# Shaping an antibody against a ribonuclease P protein

The target is the protein component of Desulfitibacter ribonuclease P, the enzyme that trims precursor tRNAs. The site combines parts of two helices, neighbouring loops and the chain's tail.

Target sequence: MVYYKKSENFRIGFSVSKKVGNAVVRNKVKRSLREICRKNLHLFPHGYDFIFIARPKIKGFSYQQVEREVVRKLKEVKL

Starting antibody Fv: VH: DVQLVESGGGLVQPGGSLRLSCTVSGISISSLLMTWVRQAPGKGLEYIGYILSSSNTNYADSVKGRFTISKDTSKNTVYLQMNSLRAEDTAVYYCARAVNMYLILALWGQGTLVTVSS VL: DIQMTQSPSTLSASVGDRVTITCQSSQNLDSEFSVSWYQQKPGKAPKLLIYWTDRLRSGVPSRFSGSGSGTEFTLTISSLQPDDFATYYCAGKQLNSPLTFGQGTKLEIK

The two are predicted to dock like this:
């Protein structure tokens, strides 16, 4: 799930549901999302803030599967 | 509504200088990727350069060293400083908002004409 | 740097025709994100029609479509309307290259 809003600053935030797992699991998911976003910054529309929300179904996904989904969500941002 | 309005075009002699402005309304430019594109009369479009920040700019080889792009966020304005102008710099100059680093130009100004002639 | 070569330079067509404009890149563009298409009418700024090779900009009629990969990219208008007579430009970019426009295709009334 991704939310975005007009902003003077380009910022990316992450929220991981407690239902994803314990603190160790949630921190691992957050680190993965942060790295995925860093590697794909060139795709992000400028002039917005973004918030990524990790839901429990993410537990079964590989890093590459999550990256593909992030890219797909960025492609869905309408111009 | 977001609008881009170029100004500062006019007649200038070869070797002269001119500063174009692109004033933006409806959105802050501080995090925007802003681009200049020109079009010589009766010709196609030519990329000039972009600015994201004072430390992140890029220029086409044809203008590198002569043209400088800058931002003034307090005035919500992007500038194109053009020096050492030549006859081949005669064009309508557009500013445009690029979506991302692939420079997809989603929003364009109306353009301002620069004529370089003796 | 990438060179984008458009064909044809001028295209004469009638309302209702299907038209295709082709853009050839000098290098393989291995990202779907590299190509966009613009429409320009006399005395007006260009406007974005298609981005990322085949994605229609909001508000662009569905008769416009884009396709392509590698070195060949096309813009198609499935049934030409009076409002579509204009000049069309492709543009290409890789992350480490400057933005490059094709030379344009003028679409005229036959």
């Amino acid at each position: 799930m991704v939310y975005y809003k007009k902003s003077e600053n380009f910022r990316i935030g992450f929220s991981v549901s407690k239902k994803v797992g314990n603190a160790v699991v949630r921190n691992k998911v957050k680190r993965s999302l942060r790295e995925i976003c860093r590697k794909n910054l060139h795709l992000f529309p400028h002039g917005y803030d973004f918030i990524f929300i990790a839901r429990p179904k993410i537990k079964g996904f590989s890093y590459q599967q999550v990256e593909r989904e992030v890219v797909r969500k960025l492609k869905e941002v309408k111009l | 509504d977001v609008q881009l309005v170029e100004s500062g075009g006019g007649l200038v002699q070869p070797g002269g200088s001119l500063r174009l402005s692109c004033t933006v309304s409806g959105i802050s430019i501080s995090s925007l990727l802003m681009t200049w594109v020109r079009q010589a009369p009766g010709k196609g479009l030519e990329y000039i350069g972009y600015i994201l920040s004072s430390s992140n700019t890029n220029y086409a080889d044809s203008v590198k060293g002569r043209f400088t792009i800058s931002k003034d966020t307090s005035k919500n304005t992007v500038y194109l400083q053009m020096n050492s102008l030549r006859a081949e710099d005669t064009a309508v100059y557009y500013c445009a908002r690029a979506v991302n680093m692939y420079l997809i130009l989603a929003l364009w100004g109306q353009g301002t004409l620069v004529t370089v002639s003796s | 740097d990438i060179q984008m070569t458009q064909s044809p330079s001028t295209l004469s067509a009638s309302v209702g025709d299907r038209v295709t404009i082709t853009c050839q890149s000098s290098q393989n563009l291995d990202s779907e994100f590299s190509v966009s298409w613009y429409q320009q009418k006399p005395g007006k700024a260009p406007k974005l029609l298609i981005y990322w090779t085949d994605r229609l900009r909001s508000g662009v009629p569905s008769r416009f479509s884009g396709s392509g990969s590698g070195t060949e990219f096309t813009l198609t208008i499935s049934s030409l309307q009076p409002d579509d007579f204009a000049t069309y430009y492709c543009a290409g970019k890789q992350l480490n290259s400057p933005l490059t426009f094709g030379q344009g295709t003028k679409l005229e009334i036959k």

The site's helical residues are H42, L43, V71 and L74 to E76. Its loop residues are E8 to F10, F44 to G47 and V77 to L79. Target residues carry no prefix, while H: and L: mark the antibody's heavy and light chains, each numbered sequentially.

All structures and binding outcomes here come from computation, not from measurement. Each mutant is compared with the parent, the best design so far, and its replacements carry forward only if it does better.

## The helices and their flanking loops

The starting antibody has no reliable placement on the target, and so no contacts to read. What comes of L to I at position H:33 together with E to D at position L:32?

The result is a predicted gain, and this mutant becomes the parent. H:I33 rests against H46, while L:D32 lies against K75 and forms a salt bridge with it. The shorter acid may hold its charge at a better distance from the lysine, though either replacement could be responsible.

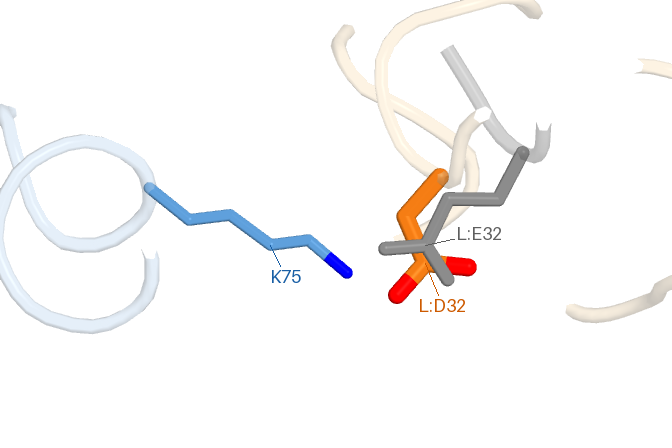
E to D at position L:32, with the old side chain gray, the new one orange and the target's K75 blue. Here and below, any dashes link polar atoms that lie close in one sampled model; a bond that most other predictions lack is treated as absent in the text.

H:Y102 sits against L43, and L:D32 pairs with K75. How does Y to W at position H:102 fare alongside D to E at position L:32?

Predicted affinity is far lower, and the antibody can no longer be placed reliably. Glutamate keeps the charge, so its extra length or the bulk of tryptophan may be the trouble.

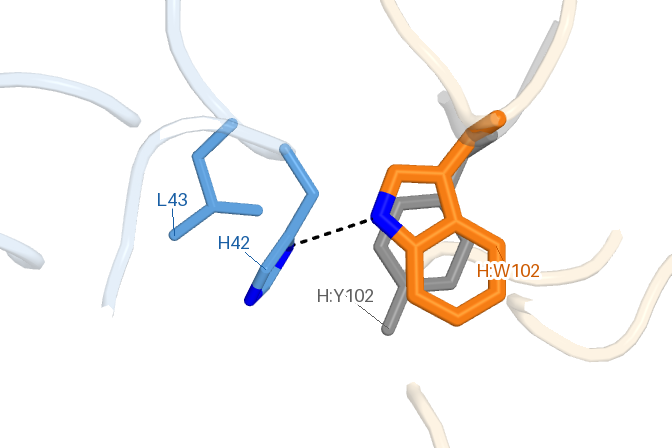
Y to W at position H:102, beside the target's H42 and L43.

H:S28 and H:T57 have no lasting contacts, L:R57 touches L79, and L:L95 touches H42. What follows from S to R at position H:28, T to I at H:57, R to K at L:57 and L to Y at L:95?

Predicted affinity is higher, and all four enter the parent. H:R28 reaches E8, L:K57 and L:Y95 keep their predecessors' partners, and H:I57 stays unengaged. Elsewhere H:L52 meets H46 and H:Y102 meets H42, while L:F33 leaves V71. A positive charge near E8 and an aromatic ring against histidine are both plausible contributors.

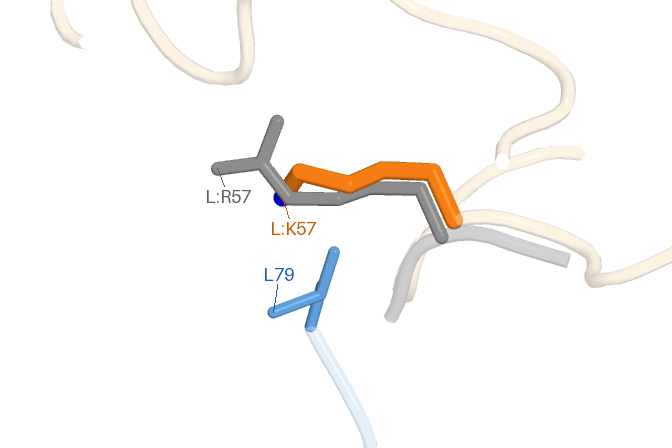
R to K at position L:57, next to the target's L79.

H:S30 only grazes E8, whereas L:F33 nestles against L43, L74 and K75. What is the effect of S to I at position H:30 with F to D at position L:33?

This mutant shows a predicted loss. H:I30 still grazes E8, but L:D33 finds no steady partner, and L:D32 loses K75. L:W52 shifts from P45 to L43, and the L:S31 backbone gains a hydrogen bond to K75. A small acid probably cannot cover the nonpolar patch as the ring does.

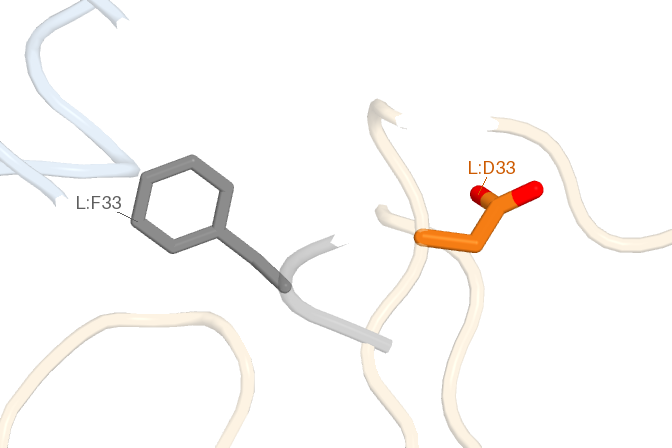
F to D at position L:33, with the parent overlaid on the new pose and no target residue near enough to draw.

## Around H46, H42 and the tail

H:R97 hydrogen-bonds to the backbone of H46, and L:K57 leans on L79. What happens with R to M at position H:97 and K to V at position L:57?

The predicted loss is large, leaving no dependable model of the complex. Methionine's side chain cannot donate that hydrogen bond, and valine may be too short to reach L79.

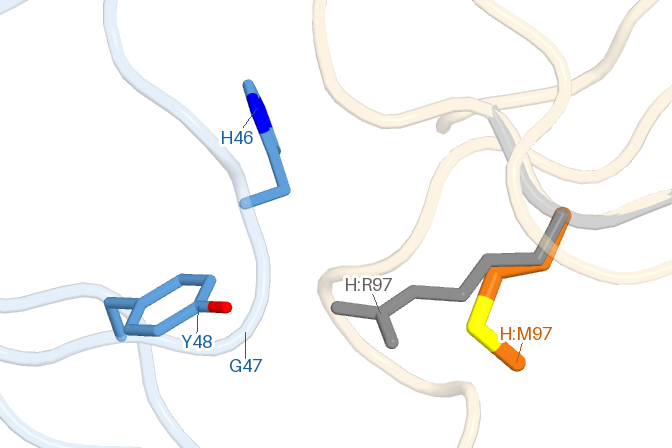
R to M at position H:97, near the target's H46, G47 and Y48.

H:R28 contacts E8, and H:Y102 spans H42 and L43. Where do R to N at position H:28 and Y to W at position H:102 lead?

They lead to much lower predicted affinity and no settled placement. Both mutants with H:W102 behave this way, suggesting that the double ring fits poorly, although neither tests it alone.

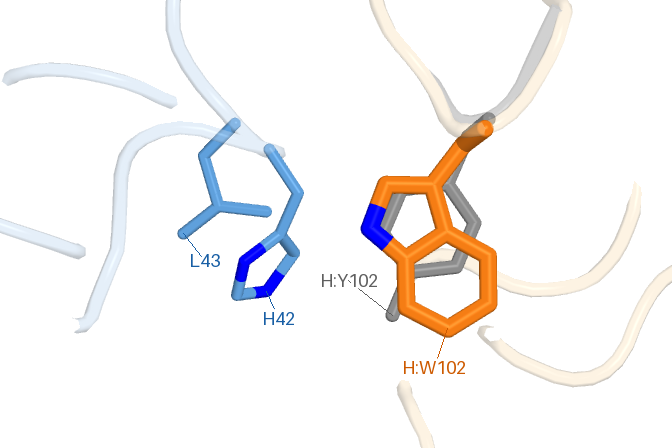
Y to W at position H:102, shown with the target's H42 and L43.

H:R28, L:K57 and L:Y95 touch E8, L79 and H42 respectively, while L:S34 has no stable partner. What about R to S at position H:28, S to G at L:34, K to R at L:57 and Y to S at L:95?

Predicted affinity is lower. H:S28 and L:R57 keep the contacts with E8 and L79, but neither L:G34 nor L:S95 engages the target. The light chain also loses packing at L:D32, L:F33 and L:W52. Serine is probably too small to cover H42, and glycine may loosen the first light-chain loop.

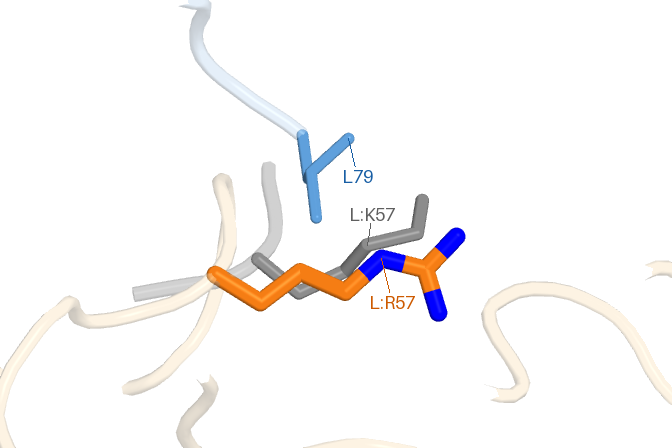
K to R at position L:57, beside the target's L79.

L:D32 forms its salt bridge with K75, and L:S58 makes two hydrogen bonds to the L79 backbone. How do D to L at position L:32 and S to R at position L:58 compare with the parent?

A predicted loss follows. L:L32 touches K75 without pairing with its charge, and L:R58 retains only the bond between backbones. Losing these two polar interactions is the likely cost.

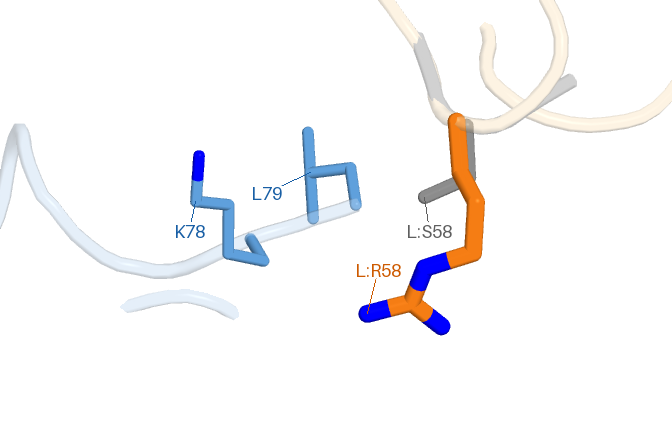
S to R at position L:58, near the target's K78 and L79.

H:M101 lies against H42, their backbones hydrogen-bonded, while H:S54 and L:Q94 make no persistent contact. What results from S to E at position H:54, M to L at H:101 and Q to N at L:94?

Predicted affinity is essentially unchanged, so the parent stays. H:L101 keeps both interactions, and the other two remain unengaged. A backbone bond needs no particular side chain, which may explain why a similar nonpolar residue serves.

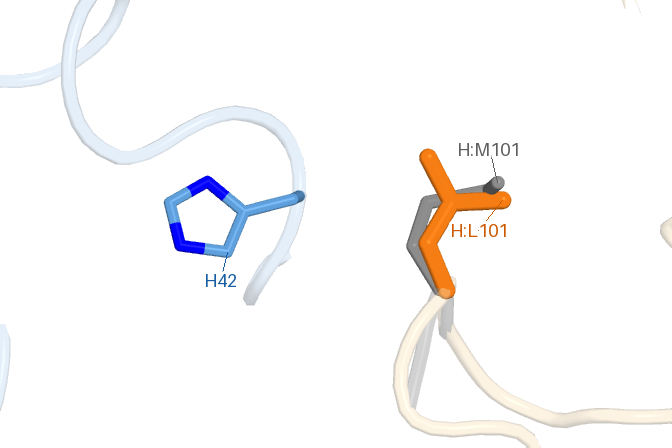
M to L at position H:101, beside the target's H42.

H:S30 brushes E8, and H:R97 bonds to the H46 backbone. What do S to D at position H:30 and R to Y at position H:97 bring?

They bring a predicted loss. H:Y97 preserves the hydrogen bond, while H:D30 has no steady contact. Repulsion between the new acid and E8 is possible, but the contacts alone explain little.

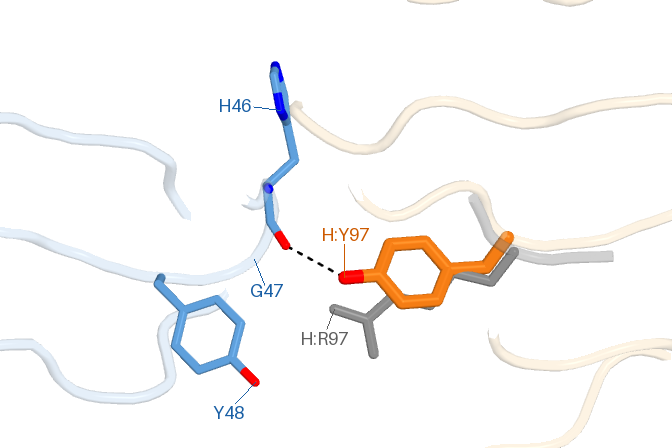
R to Y at position H:97, with the target's H46, G47 and Y48.

H:Y102 covers H42 and L43, and L:F33 covers L43, L74 and K75. The framework residue L:Y51 touches L79 and bonds to the V77 and L79 backbones, while L:S58 also bonds to L79. What comes of Y to F at position H:102, F to Y at L:33, Y to K at L:51 and S to Q at L:58?

Predicted affinity is far lower, with no trustworthy placement. Disrupted bonding to the tail is a reasonable guess, but the four effects cannot be separated.

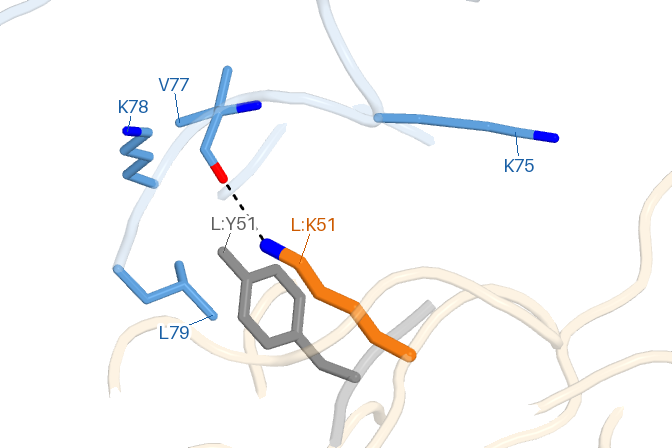
Y to K at position L:51, near the target's K75, V77, K78 and L79.

## The E8 loop and the wider interface

H:S31 bonds to the E8 backbone and touches N9. H:M101 and H:Y102 share H42, the latter also touching L43, and L:S97 has no lasting contact. How does a mutant fare with S to I at position H:31, M to L at H:101, Y to M at H:102 and S to T at L:97?

It earns a predicted gain and becomes the parent. H:I31 lies against E8 and N9, and its backbone bonds to H46. H:L101 and H:M102 keep the earlier contacts, and L:T97 adds none. L:F33 regains V71, while H:R28 leaves E8. The new backbone bond may help, as may flexible methionine settling against the helix.

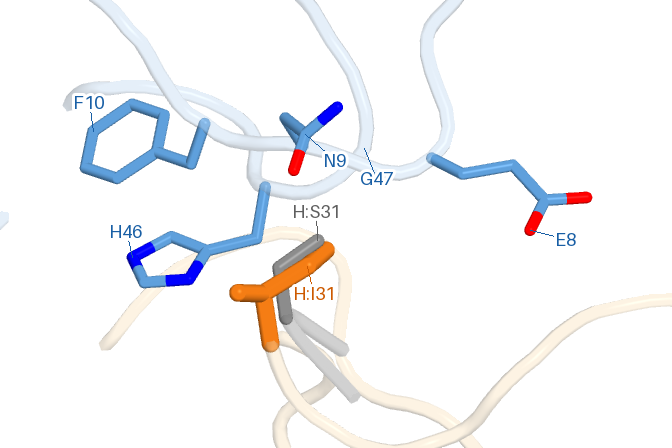
S to I at position H:31, among the target's E8, N9, F10, H46 and G47.

H:I31 now contacts E8, N9 and H46, L:D32 pairs with K75, and L:Y51 bonds to the tail. What follows from I to E at position H:31, D to S at L:32 and Y to F at L:51?

There is a large predicted loss. H:E31 touches only N9, L:S32 offers K75 a hydrogen bond in place of the salt bridge, and L:F51 touches L79 without bonding to the tail. L:K57 loses L79, though H:R28 recovers E8. Weakening three regions together probably accounts for the size of the drop.

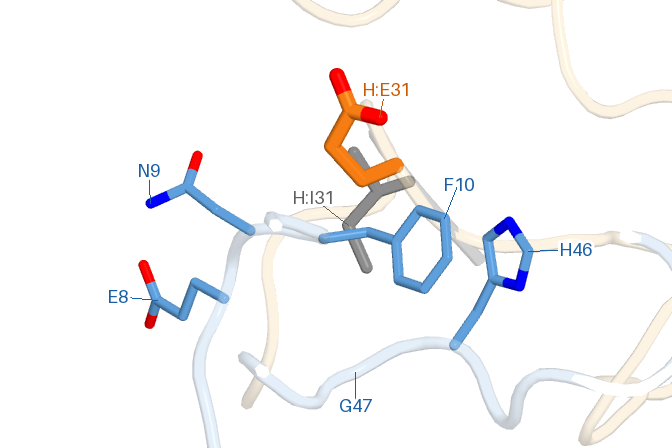
I to E at position H:31, near the target's E8, N9 and H46.

L:D54 also forms a salt bridge with K75. L:R55 lies along K75 and E76 and bonds to their backbones, close to the like charge of K78. With H:I31 on the loops and L:Y51 on the tail as before, what about I to V at position H:31, Y to F at L:51, D to Y at L:54 and R to L at L:55?

Predicted affinity is lower. H:V31 keeps isoleucine's contacts, but L:F51 again lacks the tail bonds, L:Y54 only hydrogen-bonds to K75, and L:L55 scarcely reaches it. Contacts with E8 grow while packing on the helices thins overall. The lost polar interactions seem to outweigh any relief from repulsion at K78.

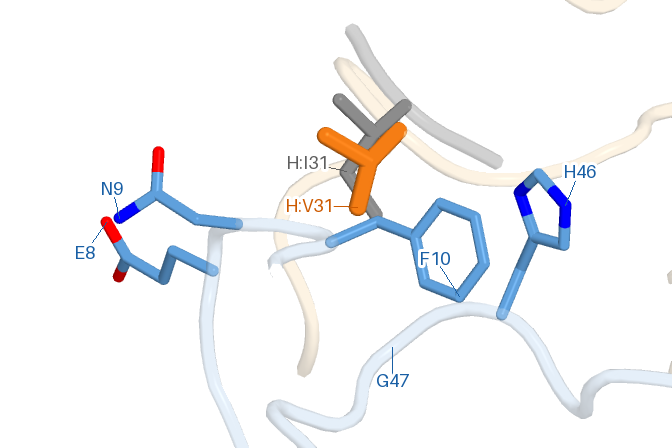
I to V at position H:31, shown with the target's E8, N9 and H46.

H:M102 rests on H42 and L43, and L:K57 on L79. What happens on restoring earlier residues, M to Y at position H:102 and K to R at position L:57?

The pair gives a predicted loss. Both residues keep the same partners, so the contacts offer no explanation, though a subtler difference in fit is possible.

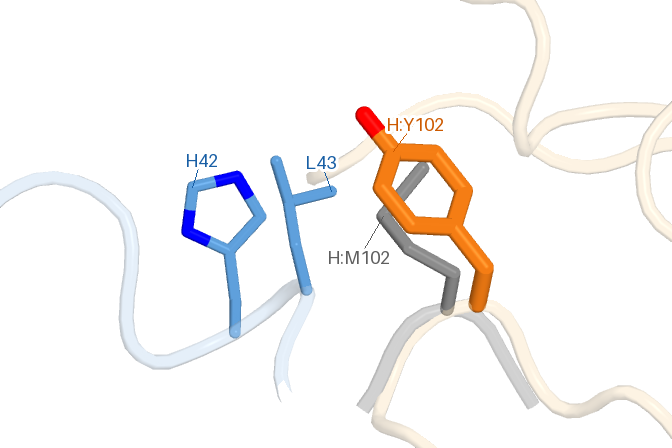
M to Y at position H:102, beside the target's H42 and L43.

H:I31 contacts E8, N9 and H46, while H:N56 and H:I104 have no steady partners. Where do I to S at position H:31, N to D at H:56 and I to T at H:104 lead?

Predicted affinity is higher, and all three are kept. H:S31 bonds to the E8 backbone while retaining N9 and the bond to H46. H:R28 returns to E8, L:F33 leaves V71, and L:W52 leaves P45. Serine now links both loops, which may help, although the unengaged H:D56 and H:T104 could act indirectly. Since the opposite replacement at H:31 also accompanies a predicted gain, neither residue is shown to be superior.

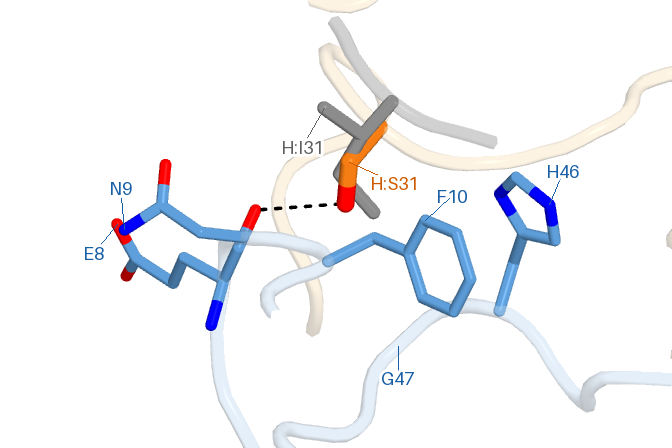
I to S at position H:31, among the target's E8, N9, F10, H46 and G47.

## The whole interface

This last mutant is the best overall, with a large predicted gain over the start and an interface modelled with moderate confidence.

Final sequence: VH: DVQLVESGGGLVQPGGSLRLSCTVSGIRISSLIMTWVRQAPGKGLEYIGYILSSSDINYADSVKGRFTISKDTSKNTVYLQMNSLRAEDTAVYYCARAVNLMLTLALWGQGTLVTVSS VL: DIQMTQSPSTLSASVGDRVTITCQSSQNLDSDFSVSWYQQKPGKAPKLLIYWTDRLKSGVPSRFSGSGSGTEFTLTISSLQPDDFATYYCAGKQYNTPLTFGQGTKLEIK

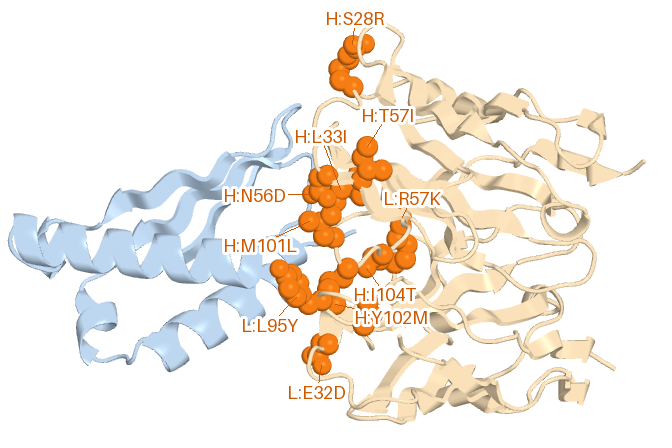
The final complex, with the target pale blue, the antibody pale orange and side chains that differ from the start as orange spheres.

Because every mutant combines replacements, the lessons for single positions are inferences. Around K75, the predictions favor short acids at L:32 and L:54, with L:R55 bonding to the backbone. Along the tail they favor hydroxyl groups at L:Y51 and L:S58, with L:W52 and L:K57 against L79.

On the helices they favor nonpolar or aromatic cover from L:F33, L:Y95, H:M102 and leucine or methionine at H:101. The H46 loop is held by H:I33, H:L52, H:R97 and H:V99, while a compact, uncharged residue at H:31 links it to E8 and N9.

The predictions argue against tryptophan at H:102, acids next to E8 or on the L43 and L74 patch, and replacements that keep a contact but surrender its salt bridge or hydrogen bond.